# Side-chain substitutions in a minibinder against GABARAPL1

The target was gamma-aminobutyric acid receptor-associated protein-like 1 (GABARAPL1).

Target sequence: MKFQYKEDHPFEYRKKEGEKIRKKYPDRVPVIVEKAPKARVPDLDKRKYLVPSDLTVGQFYFLIRKRIHLRPEDALFFFVNNTIPPTSATMGQLYEDNREEDYFLYVAYSDESVYGK

Starting binder sequence: SEEKDKEYEALLKIMARKYEKYLKTGKVSAKKMDLLEQIFELLMEAPFFNTEKDEKKLKKLVKAYKKEQ

A model of the two together, with the target as the first chain:
């Protein structure tokens, strides 16, 4: 999946930051959240979040919907490694299973149920 | 600063506990829940704050939350 954060910051920079964050905040996980390509939903003004490990994916999904000002009838899907994550998982569990080698979890959001459409 | 980081971490723990409680019980006004959600959202960004505007916004929301019934 394609993330502007990776294009804006070299791998070594991201890895140093991710490692430092994980050390300093052991009960939180660093997450990058970006709009998927071609998605017809608002962009986020902030891409980088430090999310409590015990927050569920469903709870995080709801908070992002609210941040981009979606109406209740508007569709939204999360993608992690081209897969829609289960809402009952914790963000800590999602992070452990899917974090990249730079120690960030990358989450895309879209109004479409298929990434990049 | 370390002192500000500790303040934000302490506040986050309080807000996370109240968020869980209100989600389970529903015993909160829509307005108070909205304020709590905005505070919780900002606290996830707080380690990356780099302007006084962000800090002022958080303080204003916390004040409004405490006043709300």
């Amino acid at each position: 999946m394609k993330f502007q954060y990776k294009e804006d910051h070299p791998f070594e920079y991201r890895k140093k930051e991710g490692e430092k964050i994980r050390k300093k905040y052991p009960d939180r996980v660093p997450v990058i959240v970006e709009k998927a390509p071609k998605a017809r939903v608002p962009d986020l003004d902030k891409r980088k979040y430090l999310v409590p490990s015990d927050l569920t994916v469903g709870q995080f999904y709801f908070l992002i919907r609210k941040r981009i000002h979606l109406r209740p009838e508007d569709a939204l899907f999360f993608f992690v490694n081209n897969t829609i994550p289960p809402t009952s998982a914790t963000m800590g569990q999602l992070y452990e299973d899917n974090r990249e080698e730079d120690y960030f979890l990358y989450v895309a959001y879209s109004d479409e149920s298929v990434y990049g459409k | 600063s370390e002192e500000k980081d500790k303040e934000y971490e302490a506040l986050l723990k309080i807000m996370a506990r109240k968020y869980e409680k209100y989600l389970k019980t529903g015993k909160v006004s829509a307005k108070k829940m909205d304020l709590l959600e905005q505070i919780f959202e900002l606290l996830m960004e707080a380690p990356f704050f780099n302007t006084e505007k962000d800090e002022k916004k958080l303080k204003k929301l916390v004040k409004a939350y405490k006043k709300e019934q």

Every structure and binding outcome below came from prediction, with nothing measured experimentally.

## Mutant 1

The first substitution was glutamate 9 to alanine, in the binder's first helix. Glu9 had rested against target Tyr25 and formed a salt bridge with Arg28. Predicted binding was reduced relative to the starting design, which remained the current lead. The mutant could not be placed reliably, perhaps because alanine offered the arginine no countercharge.

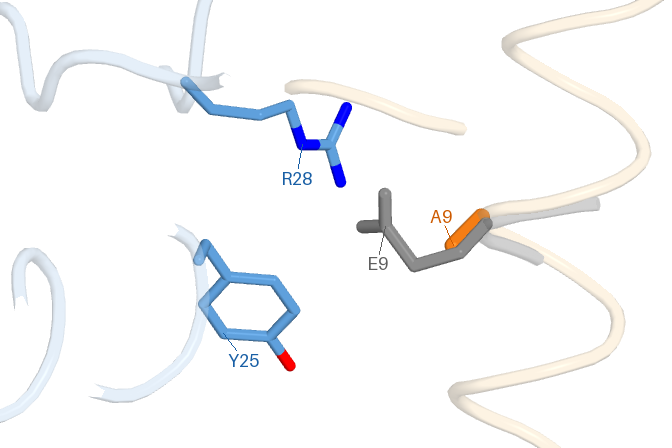
Glutamate 9 to alanine, overlaid on the earlier pose, with the old side chain gray, the new one orange, and target Tyr25 and Arg28 blue. These views use one predicted model apiece and draw its polar contacts as dashes; some don't hold up in repeat predictions, and the text doesn't count them.

## Mutant 2

Methionine 44 to tryptophan altered a second-helix residue that lay against target Val51, Pro52 and Phe60 and shared a backbone hydrogen bond with Leu50. The mutant came out far behind in the prediction. Its position on the target was uncertain; the rigid indole was probably too large for a site that suited flexible methionine.

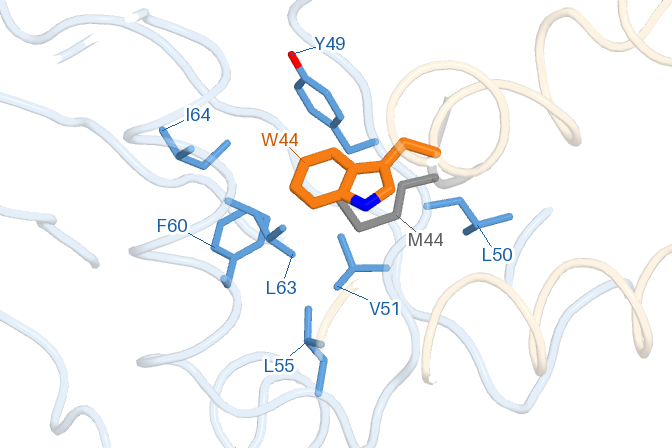
Methionine 44 to tryptophan, among target Leu50, Val51, Phe60 and Leu63.

## Mutant 3

Glutamate 41 to lysine was combined with proline 47 to arginine in the second helix. Glu41 had touched target Arg67, and Pro47 target Tyr25 and Leu50. Predicted binding was greatly reduced, and no dependable arrangement emerged. Positive charges near target arginines may have been repelled, although neither substitution was tested alone.

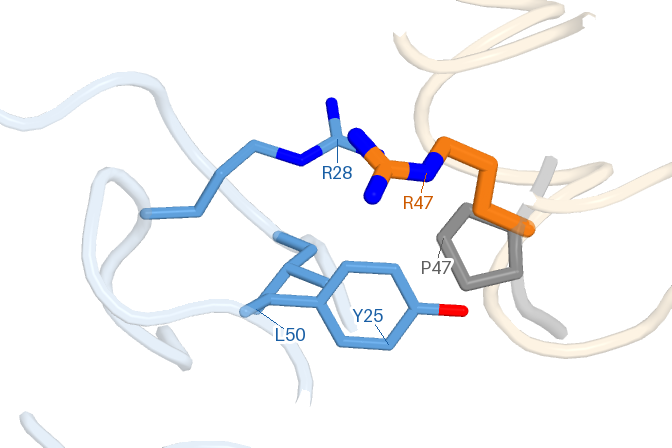
Proline 47 to arginine, overlaid on the earlier pose beside target Tyr25, Arg28 and Leu50.

## Mutant 4

The first helix received alanine 16 to threonine and glutamate 20 to lysine. Ala16 had made no consistent contact, and Glu20 had only grazed target Gln59. This pair came out ahead in the prediction and became the current lead.

Lys20 hydrogen-bonded to the backbone of target Asp54 and leaned on Gln59, while Thr16 brushed target Pro52 and Asp54. Binder Tyr19 also gained a hydrogen bond to the target's Gln59 backbone. The helix may thus have been better anchored, but the credit could not be divided.

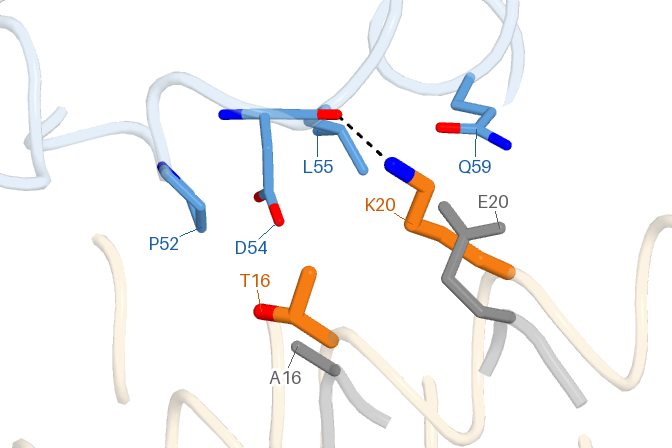
Alanine 16 to threonine and glutamate 20 to lysine, with target Pro52, Asp54, Leu55 and Gln59.

## Mutant 5

Lysine 13 to tyrosine accompanied tyrosine 19 to isoleucine. Lys13 had scarcely reached target Asp27, whereas Tyr19 had covered target Leu55, Gln59 and Leu63. The prediction put the mutant far behind. Tyr13 found no regular partner, and Ile19 only skimmed target Leu63. Losing the Tyr19 ring and its hydrogen bond was a plausible cause, though it was not isolated.

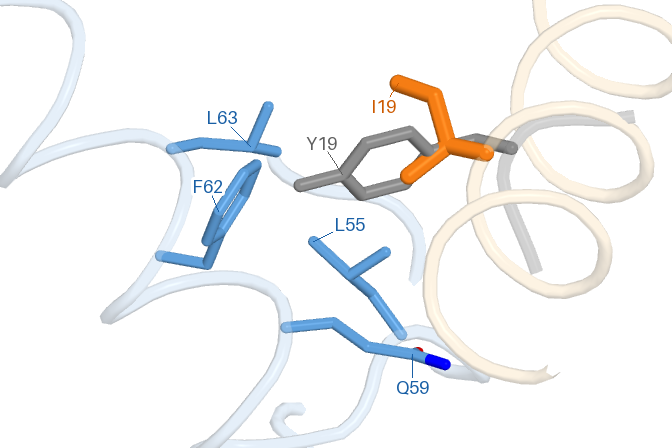
Tyrosine 19 to isoleucine, facing target Leu55, Gln59, Phe62 and Leu63.

## Mutant 6

This mutant carried lysine 20 to serine and glutamate 45 to aspartate. Lys20 had engaged target Asp54 and Gln59; Glu45, in the second helix, had touched target Lys46 and Tyr49 and paired with Arg67. Predicted binding was essentially unchanged, and the current lead was kept. Ser20 hydrogen-bonded to target Gln59, and Asp45 formed salt bridges with target Lys46 and Arg67, possibly offsetting the contacts lost.

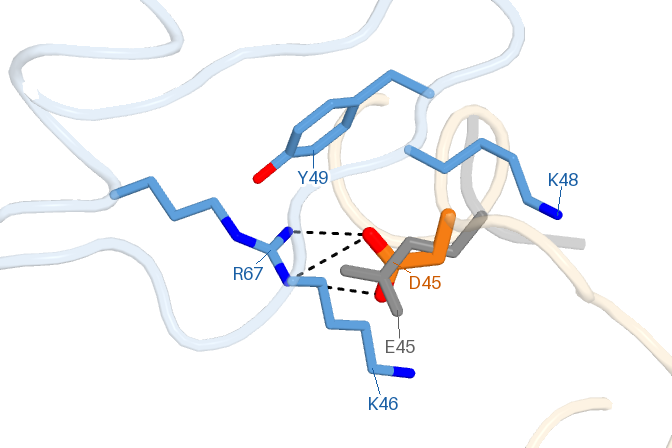
Glutamate 45 to aspartate, with target Lys46, Lys48, Tyr49 and Arg67.

## Mutant 7

Glutamate 9 to aspartate shortened the acid that met target Tyr25 and Arg28. The mutant finished about level in the prediction and was not adopted. Asp9 lost the tyrosine contact and approached the like-charged target Asp27, but kept the Arg28 salt bridge, suggesting that charge mattered more than length.

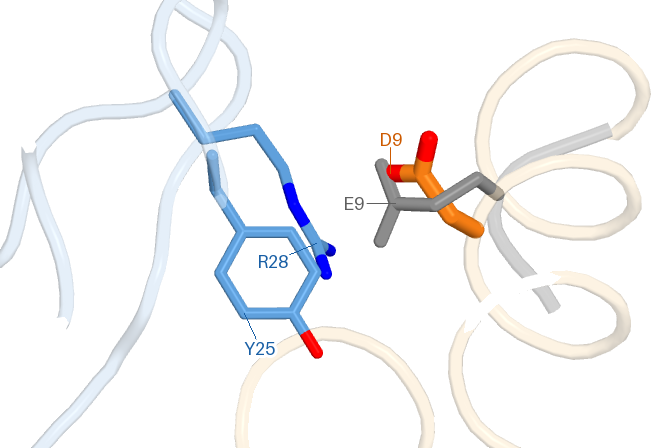
Glutamate 9 to aspartate, beside target Tyr25 and Arg28.

## Mutant 8

Aspartate 5 to isoleucine was paired with methionine 44 to glutamate. Asp5 had formed a salt bridge with target Lys24, and Met44 had nestled among target residues including Leu50, Phe60 and Leu63. Predicted binding was sharply reduced, with no trustworthy placement. Burying a carboxylate among nonpolar groups was probably costly, and removing the Asp5 charge may have contributed.

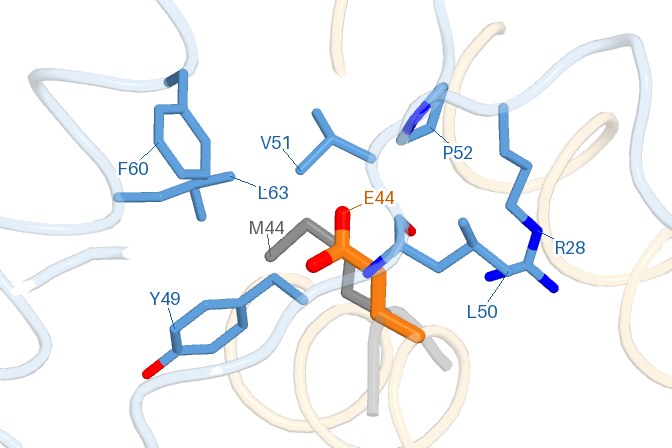
Methionine 44 to glutamate, overlaid on the earlier pose among target Leu50, Val51, Phe60 and Leu63.

## Mutant 9

Tyrosine 19 to methionine came with leucine 43 to tryptophan. Tyr19 had contacted target Leu55, Gln59 and Leu63, while the Leu43 backbone had hydrogen-bonded to target Arg28. The pair fell far behind in the prediction. Met19 touched target Gln59 and Phe62 without a hydrogen bond, and Trp43 lay on target Arg28 and Pro52. Binder Asp5, Glu9 and Leu12 each lost a contact, suggesting that the first helix had shifted.

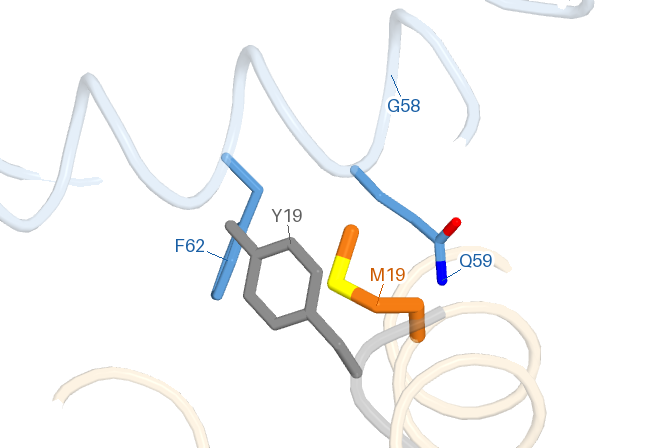
Tyrosine 19 to methionine near target Gly58, Gln59 and Phe62, with the old binder overlaid on the new pose.

## Mutant 10

Glutamate 9 to tryptophan and proline 47 to methionine replaced two neighbors of target Tyr25 and Arg28; Pro47 had also touched target Leu50. Predicted binding was strongly reduced. The complex could not be modelled with confidence, possibly because a salt bridge was removed while bulk was added.

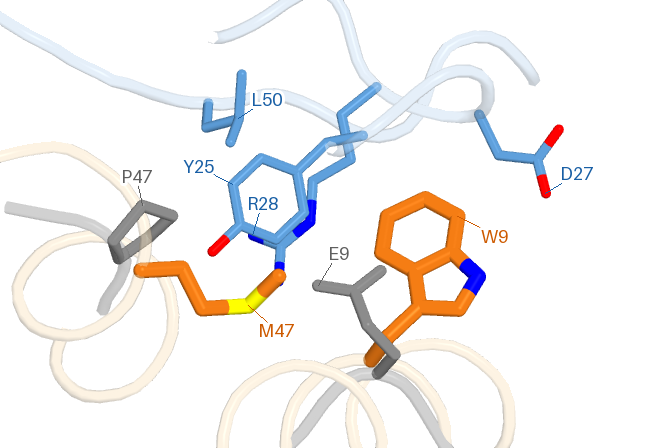
Glutamate 9 to tryptophan and proline 47 to methionine, overlaid on the earlier pose near target Tyr25, Arg28 and Leu50.

## Mutant 11

Proline 47 to leucine changed only the residue lying on target Tyr25, Arg28 and Leu50. It came out behind in the prediction. Leu47 retained the Tyr25 and Leu50 contacts but not Arg28, and binder Glu9 parted from target Tyr25. Proline's compact ring may have better shaped this end of the helix.

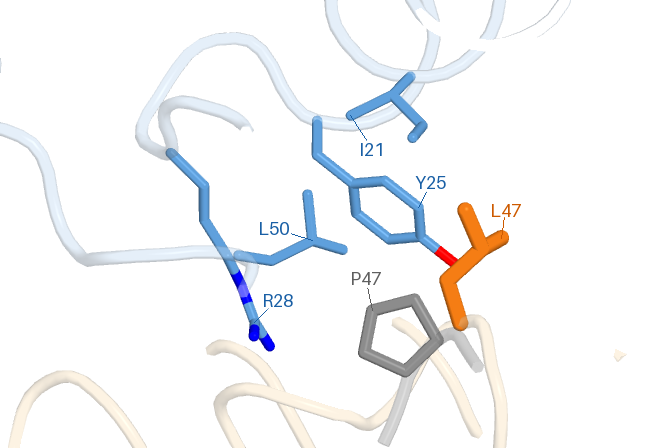
Proline 47 to leucine, with target Ile21, Tyr25, Arg28 and Leu50.

## Mutant 12

Glutamate 9 to tyrosine put a ring where the acid had met target Tyr25 and Arg28. Predicted binding was reduced. Tyr9 touched both residues and hydrogen-bonded to target Asp27, but Arg28 lost its salt bridge and its hydrogen bond to binder Leu43. The new contacts apparently could not replace these.

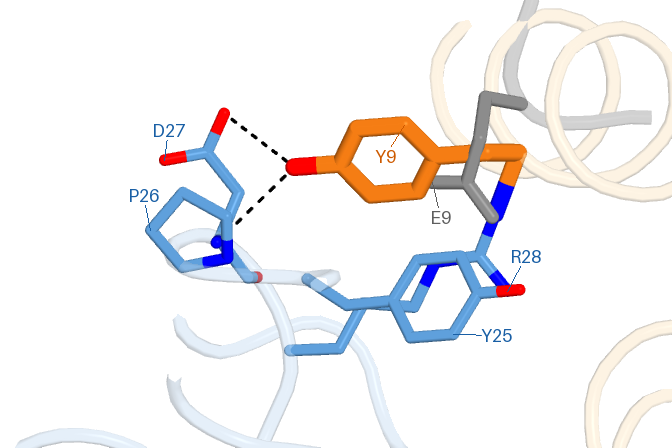
Glutamate 9 to tyrosine, alongside target Tyr25, Pro26, Asp27 and Arg28.

## Mutant 13

Leucine 43 to histidine altered a residue that had engaged target Arg28 through its backbone. The mutant trailed far behind in the prediction. That hydrogen bond survived, but binder Tyr19 lost its bond to target Gln59, and Met44 its contact with target Leu63. Leucine may have supported the binder's own packing, an effect these contacts could not establish.

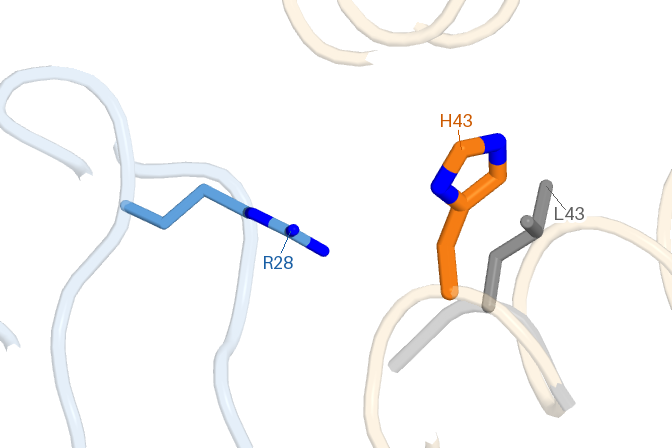
Leucine 43 to histidine, next to target Arg28.

## Mutant 14

Aspartate 5 to alanine was joined by lysine 20 to isoleucine. Asp5 had paired with target Lys24, and Lys20 had hydrogen-bonded to target Asp54. The result was reduced predicted binding. Both new side chains made only glancing contacts, so the loss of either polar interaction could have been responsible.

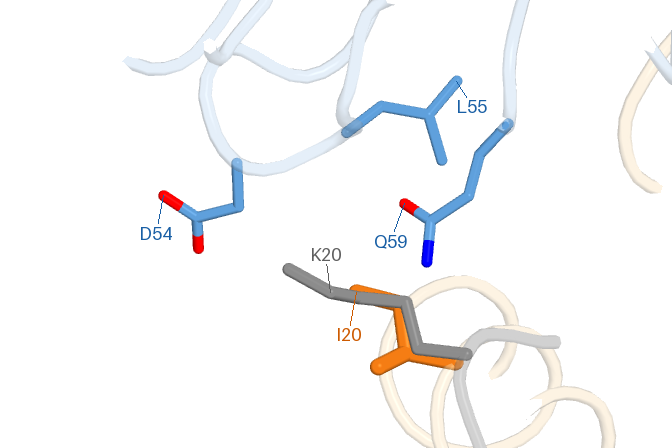
Lysine 20 to isoleucine, near target Asp54, Leu55 and Gln59.

## Mutant 15

Glutamate 9 to isoleucine replaced the partner of target Tyr25 and Arg28 with a branched hydrocarbon. Predicted binding was greatly reduced, and the binder's placement was unreliable. The missing charge was again a likely cause, perhaps compounded by branching close to the helical backbone.

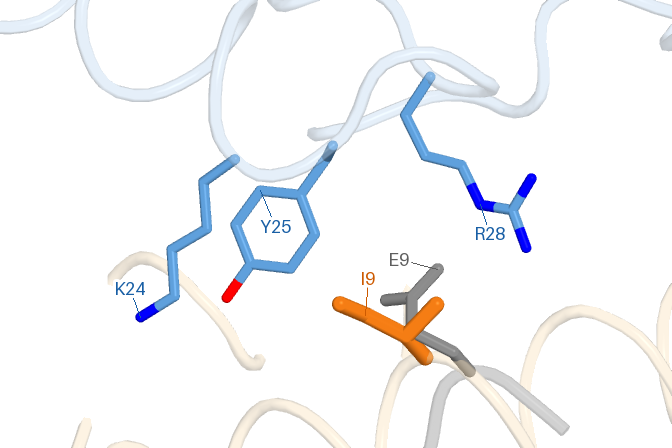
Glutamate 9 to isoleucine, with target Lys24, Tyr25 and Arg28.

## Mutant 16

Phenylalanine 49 to serine changed a binder loop residue with no persistent target contact. The mutant came out far ahead in the prediction and became the current lead.

Ser49 had no lasting partner either. Elsewhere, binder Glu41 gained contact with target Arg67, and Phe48 with target Glu17, while Asp34 lost its salt bridge to target Lys66. These shifts did not readily explain so large a gain; a small polar residue may simply have suited the loop.

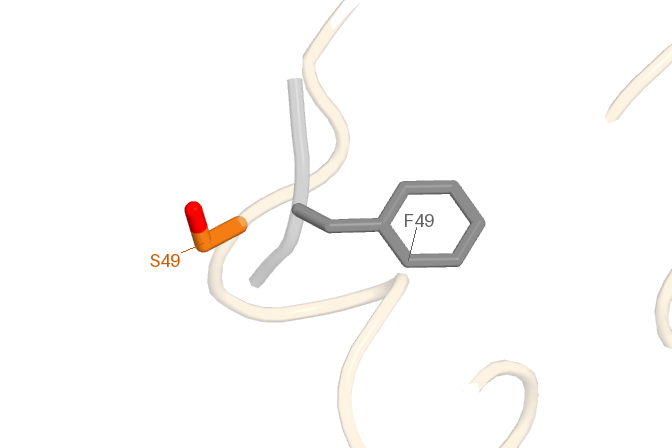
Phenylalanine 49 to serine, with no target residue near enough to draw.

## Mutant 17

Lysine 20 to tyrosine was combined with glutamate 37 to aspartate. Lys20 had touched target Asp54, Leu55 and Gln59; Glu37, in the second helix, had lain against target Leu63 and Lys66. Predicted binding was much reduced. Tyr20 hydrogen-bonded to the backbone of target Leu55 instead of Asp54, and Asp37 kept a salt bridge to target Lys66 but packed less. Binder Tyr19 and Leu43 lost their hydrogen bonds, suggesting that the pair had disturbed the wider fit.

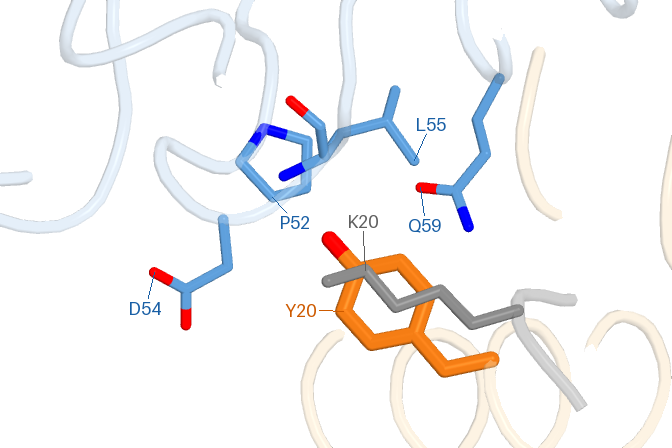
Lysine 20 to tyrosine, facing target Pro52, Asp54, Leu55 and Gln59.

## Mutant 18

Glutamate 41 to isoleucine replaced a residue that had formed a salt bridge with target Arg67. Predicted binding was improved, making this mutant the current lead. Ile41 lay across target Leu63, Lys66 and Arg67, and binder Asp34 and Glu45 gained salt bridges to target Lys66 and Lys46, respectively. The leucine and the hydrocarbon stems of the basic residues probably offered isoleucine a favorable surface.

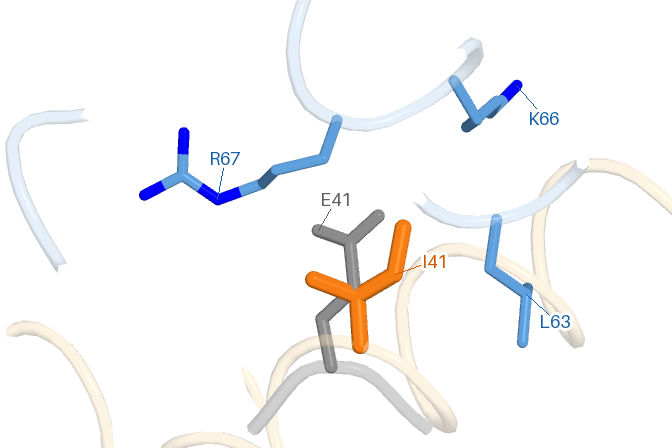
Glutamate 41 to isoleucine, with target Leu63, Lys66 and Arg67.

## What the predictions favored

The best design was mutant 18, far ahead of the start in predicted binding. It carried alanine 16 to threonine, glutamate 20 to lysine, glutamate 41 to isoleucine and phenylalanine 49 to serine.

Final binder sequence: SEEKDKEYEALLKIMTRKYKKYLKTGKVSAKKMDLLEQIFILLMEAPFSNTEKDEKKLKKLVKAYKKEQ

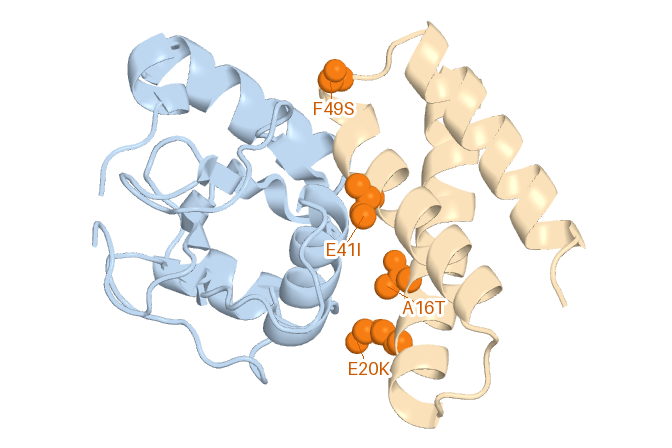
The final complex, with the target pale blue, the binder pale orange and the substituted side chains as orange spheres.

The predictions favored a nonpolar center, with flexible Met44 beside target Phe60 and backbone-bonded to Leu50, compact Pro47 nearby, and Ile41 against target Leu63. Binder Phe40 and Phe48, never varied, supplied aromatic packing around target Leu55 and Ile21, respectively.

Around this center, the preferred designs had an acid at position 9 for target Arg28, tyrosine at 19 for target Gln59, leucine at 43 and serine at 49. Lysine or serine served at position 20, alongside Thr16, although neither was tested alone. Binder acids at 5, 34, 37, 45 and 54 matched the target's Lys24, Lys46, Lys66 and Arg67.

The predictions disfavored uncharged residues at position 9, histidine at 43, tryptophan at 44 and leucine at 47. Paired substitutions also argued, less conclusively, against replacing Tyr19, burying a charge at 44, or placing positive charges at 41 and 47.